# Designing an antibody Fv against a FeoA-like domain

The target is a FeoA-like domain-containing protein from bacteria, associated with ferrous iron transport. Its binding site spans two helices, several strands and nearby loops, mixing hydrophobic side chains with polar and basic ones.

Target sequence: MKLNELGKGETAMIDAFHLPFEIERRLLALGMTPGTTVDVVDRKGKGVMIVTVRGTRFAMGYNLTRNVDVTREVYHG

Starting Fv: VH: EVQLVQSGGGLVKPGGSLRLSCAASGITFSGYDASWVRQAPGKGLEWVSVIYLLGSTKYADSVKGRFTISRDNSKNTLYLQMNSLRAEDTAVYYCARGPEGAIPILLFAYWGQGTLVTVSS VL: DIQMTQSPSSLSASVGDRVTITCRASQSIYYDLNWYQQKPGKAPKLLIYAAYILQSGVPSRFSGSGSETEFTLTISSLHPDDFATYYCQQSYFLSPPTFGQGTKVEIK

Predicted structure:
């Protein structure tokens, strides 16, 4: 499923990116890598998400979140 | 307290050079996007250049080949080297840094006070 | 390059008025639109990013809306501190950032 399909309060693991190389490198440098957990803090409309990754908060646009594959998690370990 | 303190502006003749400086305190340039944005007198805002968090650079077509953006992480300072200056480069130049964690790129969260560059004969 | 067109170029309003400023992009930028406030002799200040997310410390009377090509900044009840020029700016990835021409909000 895609990251933008998650609701407020949901958690998922990042599986893959389908983004230009320069953008993927930036996400990697910010600690957003395949295997990393993402928590959805807030969701406004269909196109903007506020997420937490490794304790850091990010604002992510629709053009980004629709190109990130994730697997939903049902609890925090 | 976050501050971006700019220096290096002034009056220069066409074809001349200036180097602008932007020193940060309370935040860092290392690991963040940092940009120069200019505003001609009585006009709107125009993006000039960026150095991305990983160190690659990009320039507006109007300055490409004449301006060079750089940063010195040990001094926490952003620079703009301006060569072959033209009358249309006359503007207040602002340094700006992107916010923590904002994606996508080229969002201007922190701004310097501005430095006037005047290019006239 | 993506052209940004603001409307109106200027407006006059009184304290307490609802103010609406629009910004149109020459192509879809999805939600990648930011709003700035600038007072004379001062640097711009980020108000809203990603079309509608308030920057920290920005009063809740400011709100943003829109998507794709048409965006709106709204001030629900104008304060004396809000008389300024407002700029939209697109941050669509891989495109050079561009600003709207500005909207000057003046006291009536």
């Amino acid at each position: 499923m895609k990251l933008n399909e998650l609701g407020k309060g949901e958690t998922a693991m990042i599986d893959a990116f389908h983004l230009p190389f320069e953008i993927e490198r930036r996400l990697l440098a910010l600690g957003m890598t395949p295997g990393t957990t993402v928590d959805v803090v807030d969701r406004k409309g269909k196109g903007v998400m506020i997420v937490t990754v490794r304790g850091t908060r990010f604002a992510m646009g629709y053009n980004l979140t629709r190109n990130v594959d994730v697997t939903r998690e049902v609890y925090h370990g | 307290e976050v501050q971006l303190v700019q220096s290096g502006g002034g009056l220069v003749k066409p074809g001349g050079s200036l180097r602008l400086s932007c020193a940060a305190s309370g935040i860092t340039f290392s690991g963040y996007d940092a940009s120069w944005v200019r505003q001609a007198p009585g006009k709107g805002l125009e993006w000039v250049s960026v150095i991305y968090l990983l160190g690659s650079t990009k320039y507006a077509d109007s300055v490409k080949g004449r301006f060079t953006i750089s940063r010195d992480n040990s001094k926490n300072t952003l620079y703009l080297q301006m060569n072959s200056l033209r009358a249309e480069d006359t503007a207040v130049y602002y340094c700006a840094r992107g916010p923590e964690g904002a994606i996508p790129i080229l969002l201007f969260a922190y701004w310097g006070q501005g430095t006037l560059v005047t290019v006239s004969s | 390059d993506i052209q940004m067109t603001q409307s109106p170029s200027s407006l006059s309003a009184s304290v307490g008025d609802r103010v609406t400023i629009t910004c149109r992009a020459s192509q879809s930028i999805y939600y990648d639109l930011n709003w700035y406030q600038q007072k004379p002799g001062k640097a711009p200040k980020l108000l809203i990013y990603a079309a509608y997310i308030l920057q920290s410390g920005v009063p809740s009377r400011f709100s943003g809306s829109g998507s794709e090509t048409e965006f709106t900044l709204t001030i629900s009840s104008l304060h004396p501190d809000d008389f300024a020029t407002y700029y939209c700016q697109q941050s669509y990835f891989l495109s050079p950032p561009t600003f709207g021409q500005g909207t000057k909000v003046e006291i009536k």

Nothing here is measured in a laboratory: all structures and effects on binding are model predictions. Each design makes one or two swaps in the template, the best design so far. Binder residues are marked VH or VL, and numbering is sequential along each chain rather than by an antibody scheme.

## 1. VL L94R

VL L94, in CDR-L3, rests against target P20. Would the L94R variant bind better or worse than the template?

Worse; predicted binding drops. The model finds no reliable placement for the complex. A charged arginine is probably a poor substitute for leucine against a nonpolar proline ring.

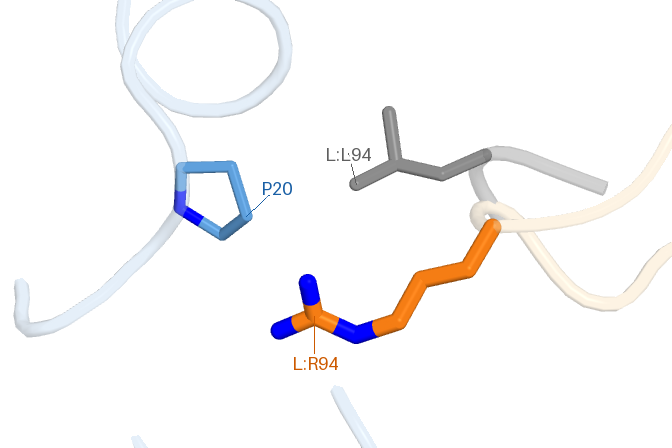
VL L94R overlaid on the template's pose near target P20, with the old side chain gray, the new one orange and target residues blue. These views use one predicted model apiece and draw its polar contacts as dashes; a bond that most other predictions lack is treated as absent in the text.

## 2. VH L53P

VH L53, in CDR-H2, lies against target R26. Does L53P reduce affinity?

Yes, predicted affinity falls, and the binding pose becomes uncertain. Proline has less reach than leucine and restricts the backbone, either of which could weaken the contact with R26.

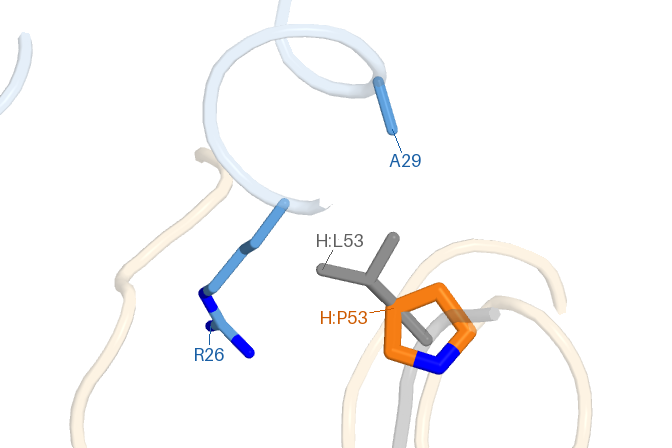
VH L53P overlaid on the template's pose, with target R26 and A29.

## 3. VH A102M + VL Y31L

VH A102, in CDR-H3, grazes target R26 and A59, while VL Y31, in CDR-L1, sits against target K46, V48 and Y62. Would A102M + Y31L disrupt binding?

Yes, binding is predicted to suffer, and no dependable pose emerges. Leucine may cover less surface than the tyrosine ring, or methionine may crowd the interface; the two effects cannot be separated.

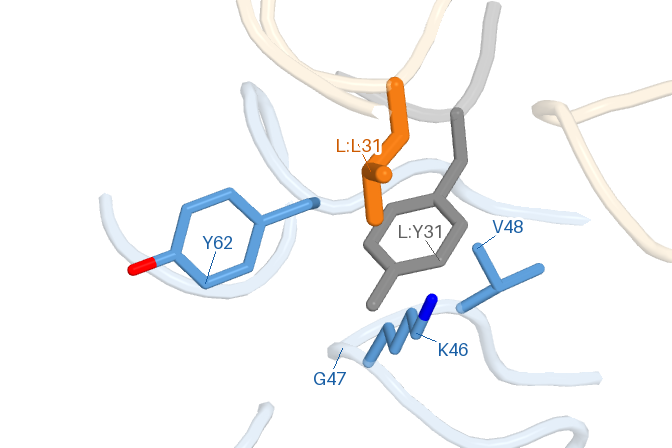
VL Y31L with target K46, G47, V48 and Y62.

## 4. VH E100W

VH E100, in CDR-H3, has no consistent contact with the target. Is the interaction likely to be reinforced by E100W?

No, it is predicted to be undermined, with the Fv's placement left unclear. Contacts do not explain this, though a bulky tryptophan might disturb the loop's shape.

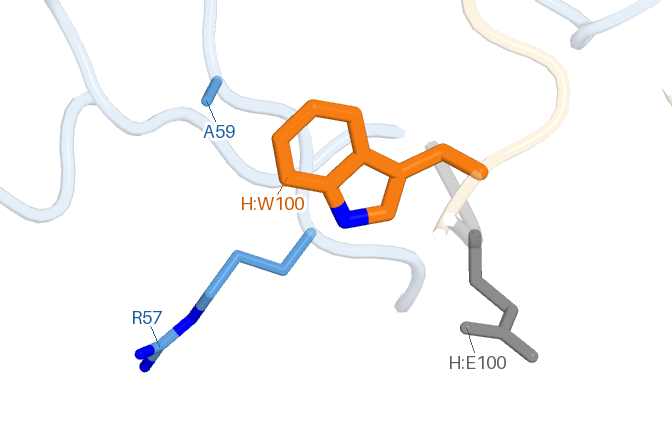
VH E100W overlaid on the template's pose, with target R57 and A59.

## 5. VH L53T + VL I53R

VH L53 touches target R26, and VL I53, in CDR-L2, touches target V48. Is L53T + I53R better or worse than the template?

Worse; expected binding drops, and the model cannot settle on a pose. Threonine shortens one hydrophobic side chain, while arginine brings positive charge near target K44. Either could be responsible.

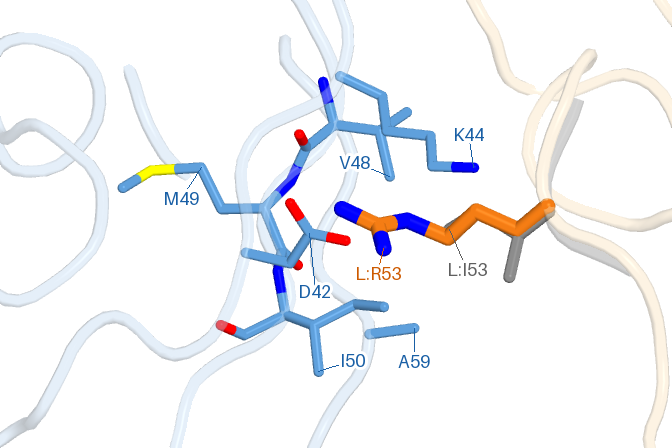
VL I53R overlaid on the template's pose, with target residues including K44, V48 and I50.

## 6. VL Y30N

VL Y30, in CDR-L1, leans on target Y62 and N63. Does Y30N lower affinity?

Yes, computed affinity is lower, and the pose is unreliable. Asparagine apparently gives up the ring's packing without offering anything in return.

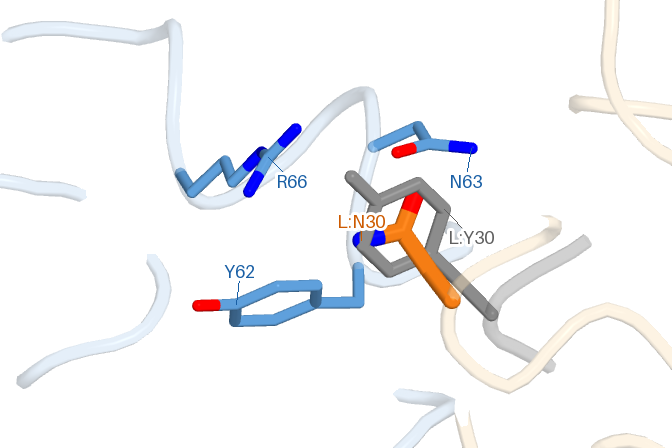
VL Y30N with target Y62, N63 and R66.

## 7. VL Y30G

The same tyrosine, against target Y62 and N63, now loses its side chain entirely. Would Y30G disrupt binding?

No, it enhances predicted binding, and this design becomes the template. Glycine only brushes those residues, but the backbone of neighboring VL I29 gains a hydrogen bond to target N63. VH P104 also picks up target R26 and L64, while VH L54 loses target R25 and VH I103 loses L64. Glycine's small size or backbone freedom may let the loop settle in a way that tyrosine and asparagine do not.

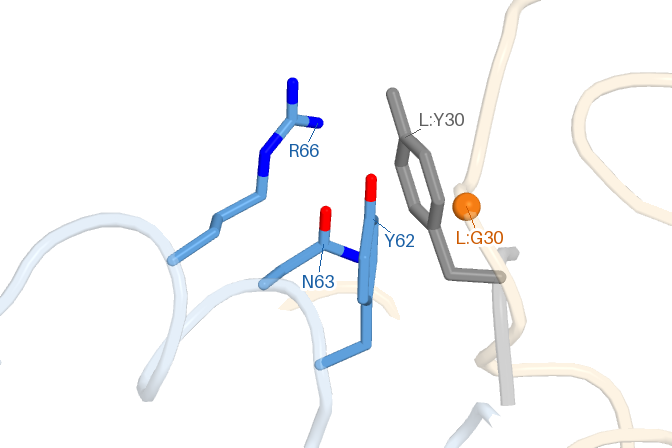
VL Y30G with target Y62, N63 and R66.

## 8. VL G30S

VL G30 makes only glancing contact with target Y62 and N63. Is G30S likely to strengthen the interaction?

No, the model expects it to weaken and yields no trustworthy pose. That even serine fares worse supports the idea that this position needs glycine's flexibility or lack of a side chain.

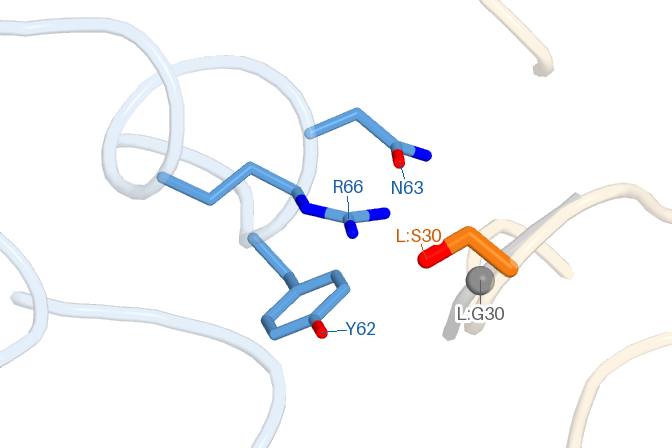
VL G30S overlaid on the template's pose, with target Y62, N63 and R66.

## 9. VH A102T

In the current template, VH A102 sits against target F58. Does the A102T variant bind better or worse?

Neither; predicted binding is about the same, so the template stands. Threonine skims target R26 and A59 instead of packing against F58. A small branched side chain seems tolerated without adding anything.

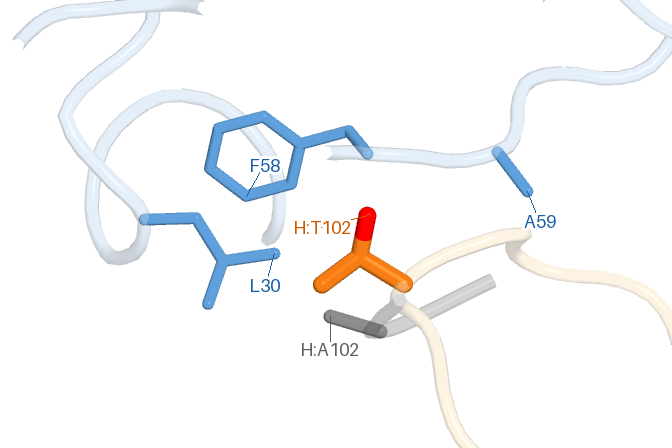
VH A102T with target L30, F58 and A59.

## 10. VH I103M + VL G30S

VH I103, in CDR-H3, contacts target A59, and VL G30 lightly touches target Y62 and N63. Does I103M + G30S reduce affinity?

Yes, predicted affinity falls sharply, with no convincing pose. G30S alone causes a smaller setback, so methionine probably adds to the damage, perhaps by fitting less snugly than branched isoleucine.

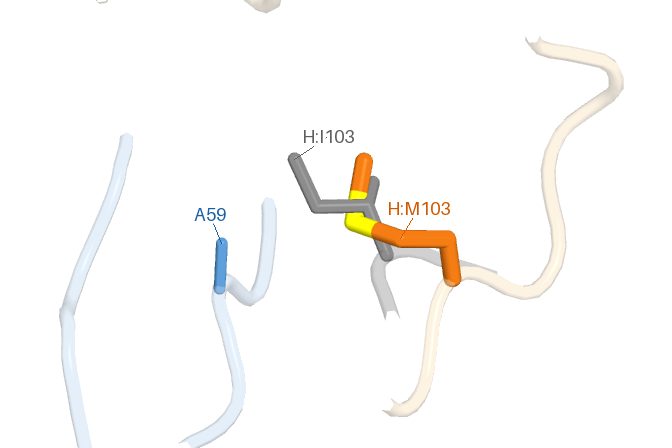
VH I103M with target A59.

## 11. VH Y52K + VL F93S

VH Y52, in CDR-H2, just reaches target R26. VL F93, in CDR-L3, nestles among target P20, I23, N63 and L64. Would Y52K + F93S disrupt binding?

Yes, severely in the model, which cannot place the Fv with confidence. Serine strips a ring from a largely hydrophobic patch, and lysine puts a positive charge near an arginine. Both are plausible causes.

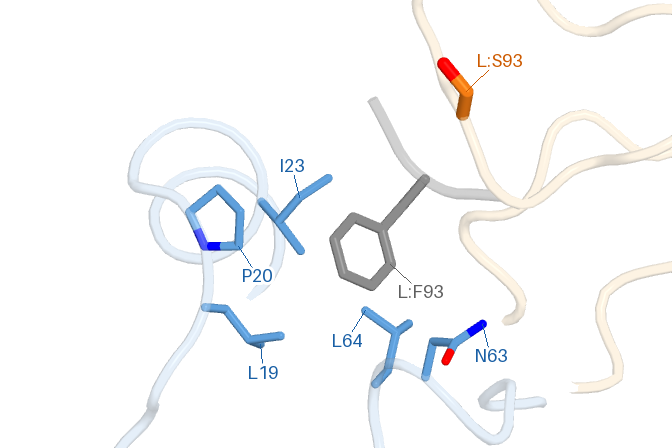
VL F93S overlaid on the template's pose, with target L19, P20, I23, N63 and L64.

## 12. VH A102P + VL Y52Q

VH A102 touches target F58. VL Y52, in CDR-L2, contacts target K44 and V48 in the starting design but has no stable partner in this template. Is A102P + Y52Q likely to reinforce the interaction?

Yes, the predicted gain is large, and this design becomes the template. Proline keeps the F58 contact, while glutamine lies against target G45 and hydrogen-bonds to the backbone of K46. VH G101 loses a backbone hydrogen bond with target A59. Proline may stiffen CDR-H3 and glutamine may anchor CDR-L2, but neither can be credited alone.

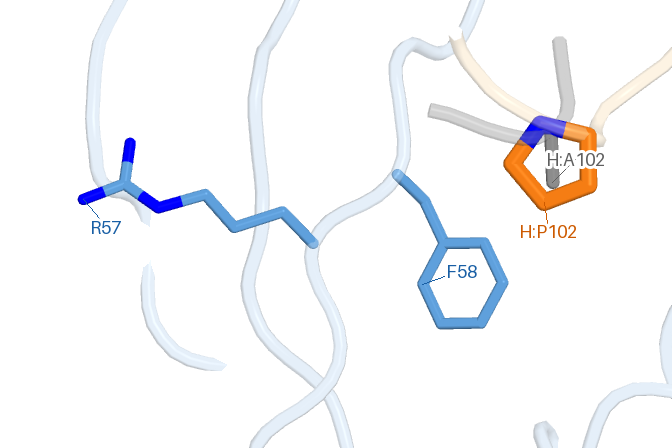
VH A102P with target R57 and F58.

## 13. VH P104K + VL L94Y

VH P104, in CDR-H3, rests on target R26, and VL L94 now meets target E22 and I23. Is P104K + L94Y better or worse than the template?

Worse; modelled binding drops. Lysine hardly reaches R26 and A59, while tyrosine packs against target P20 and hydrogen-bonds to the backbone of H18. VH L54, P102 and I103 gain contacts with target R25, R26 and L30, respectively. Losing proline's rigidity or leucine's fit may outweigh these additions.

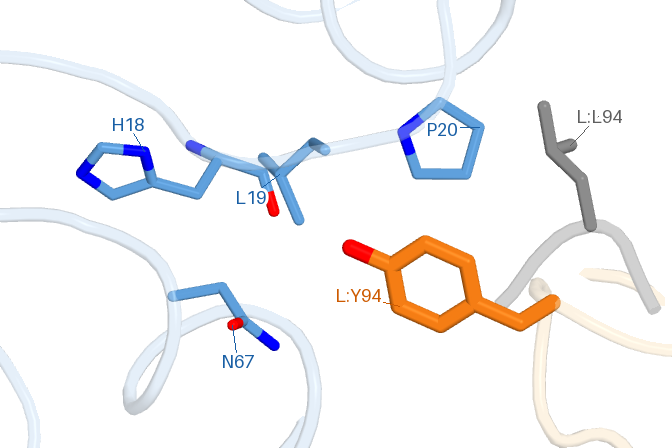
VL L94Y with target H18, L19, P20 and N67, the old binder overlaid on the new pose.

## 14. VL I53F + VL L94Y

VL I53 lies against target K44 and V48, and VL L94 against target E22 and I23. Does I53F + L94Y lower affinity?

Yes, predicted affinity is much lower. Phenylalanine keeps only V48, and tyrosine again reaches P20 and the H18 backbone. VL A50 loses target G47, though VH L54 and VL D32 gain packing against target R25 and N63. The larger rings may shift the Fv unfavorably. L94Y appears in both this design and the previous one, which makes it suspect, but it is never tested alone.

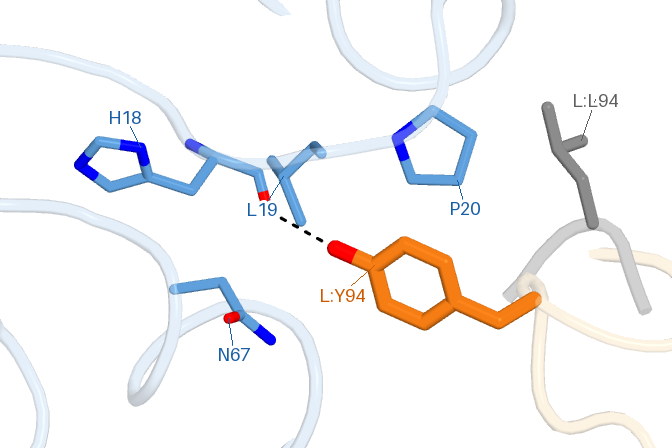
VL L94Y near target H18, L19, P20 and N67, with the old binder overlaid on the new pose.

## 15. VL D32T

VL D32, in CDR-L1, hydrogen-bonds to target N63. Would D32T disrupt binding?

Yes, the predicted disruption is large, and the pose is in doubt. Threonine can form hydrogen bonds too, but probably lacks the reach and geometry of aspartate's carboxylate.

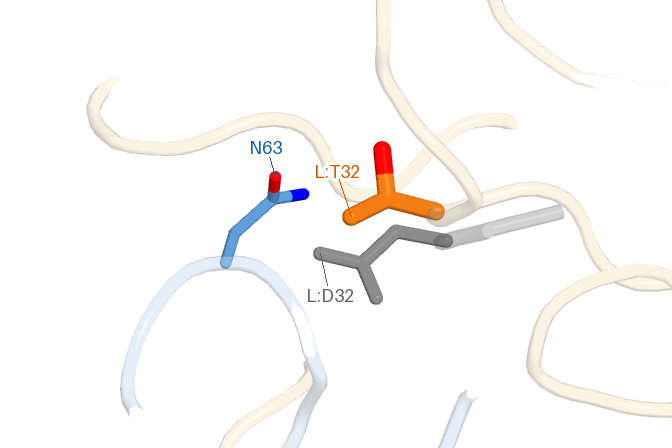
VL D32T overlaid on the template's pose, with target N63.

## 16. VH P102Y + VL D32T

VH P102 packs against target F58, and VL D32 holds its hydrogen bond to target N63. Is the interaction likely to be reinforced by P102Y + D32T?

No, it is predicted to be badly undermined, again without a secure pose. D32T alone could account for this, so we learn only that tyrosine does not rescue it.

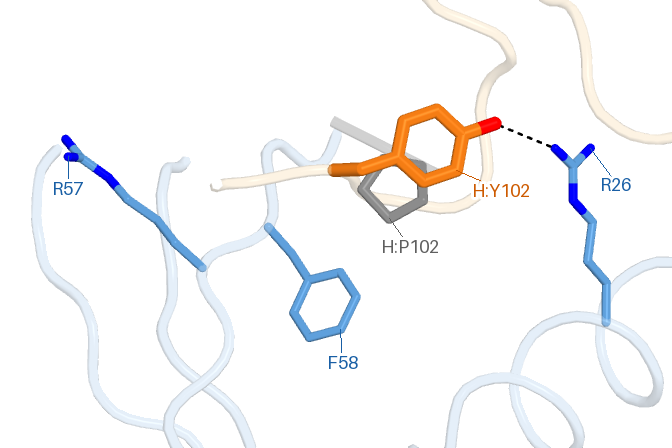
VH P102Y with target R26, R57 and F58.

## 17. VH G101E + VL Q52D

VH G101, in CDR-H3, makes no lasting target contact. VL Q52 touches target G45 and hydrogen-bonds to the K46 backbone. Does G101E + Q52D bind better or worse than the template?

Better; predicted binding improves, and this design becomes the template. Glutamate forms salt bridges with target K44 and R57 and packs against I50, R57 and F58. Aspartate keeps glutamine's contacts. VH P102 gains a backbone hydrogen bond with target A59, and VL I53 reaches target G45. VL L94 trades target E22 for P20, while VH L53 and VL A50 lose target R26 and G47. Both acids plausibly suit this basic surface; the salt bridges point to glutamate, though neither swap is isolated.

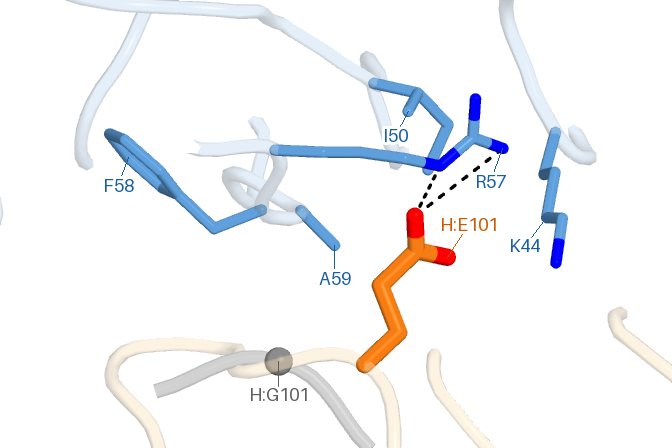
VH G101E with target K44, I50, R57, F58 and A59.

## 18. VH I105V + VL F93D

VH I105, in CDR-H3, grazes target R26, while VL F93 sits among target L19, I23, N63 and L64. Does I105V + F93D reduce affinity?

Yes, computed affinity drops steeply. Valine still grazes R26, but aspartate retains only faint contact with I23 and N63, although VL L94 gains I23. The likelier cause is replacing an aromatic ring with a charge in a hydrophobic patch.

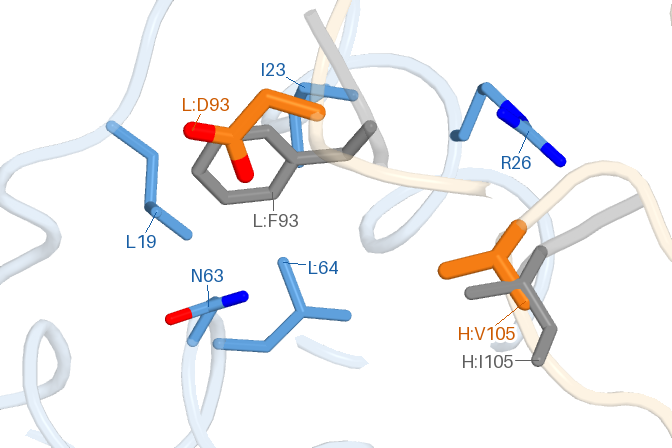
VL F93D + VH I105V with target L19, I23, R26, N63 and L64.

## What this target wants

Design 17 is the best overall, carrying VH G101E + A102P and VL Y30G + Y52D. It is predicted to bind far better than the start, with moderate confidence in its modelled interface.

Final Fv: VH: EVQLVQSGGGLVKPGGSLRLSCAASGITFSGYDASWVRQAPGKGLEWVSVIYLLGSTKYADSVKGRFTISRDNSKNTLYLQMNSLRAEDTAVYYCARGPEEPIPILLFAYWGQGTLVTVSS VL: DIQMTQSPSSLSASVGDRVTITCRASQSIGYDLNWYQQKPGKAPKLLIYAADILQSGVPSRFSGSGSETEFTLTISSLHPDDFATYYCQQSYFLSPPTFGQGTKVEIK

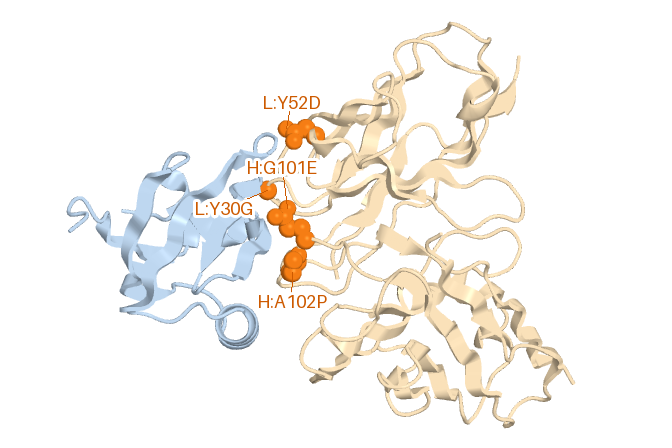
The final complex, with the target pale blue, the binder pale orange and side chains that differ from the start as orange spheres.

The predictions favor acids facing the target's basic residues: VH D33 against R26, VH E101 between K44 and R57, and VL D52 at the K46 backbone. Around target N63, they favor aspartate at VL 32 and glycine at VL 30, the two preferences best supported by single swaps.

Nonpolar packing carries much of the rest. The favored design keeps rings at VL F93, against target L19, I23 and L64, and at VL Y31, against target K46, G47 and Y62. VH P102, I103 and P104 cover target F58, A59, L27 and L64, while VL I53 and L94 supply aliphatic contacts to target V48 and P20.

The predictions argue against added lysine or arginine, small polar residues at VL 93, and bulkier replacements at VH 100, VL 53 or VL 94, although much of that evidence comes from paired swaps. New contacts count only if the whole interface still fits.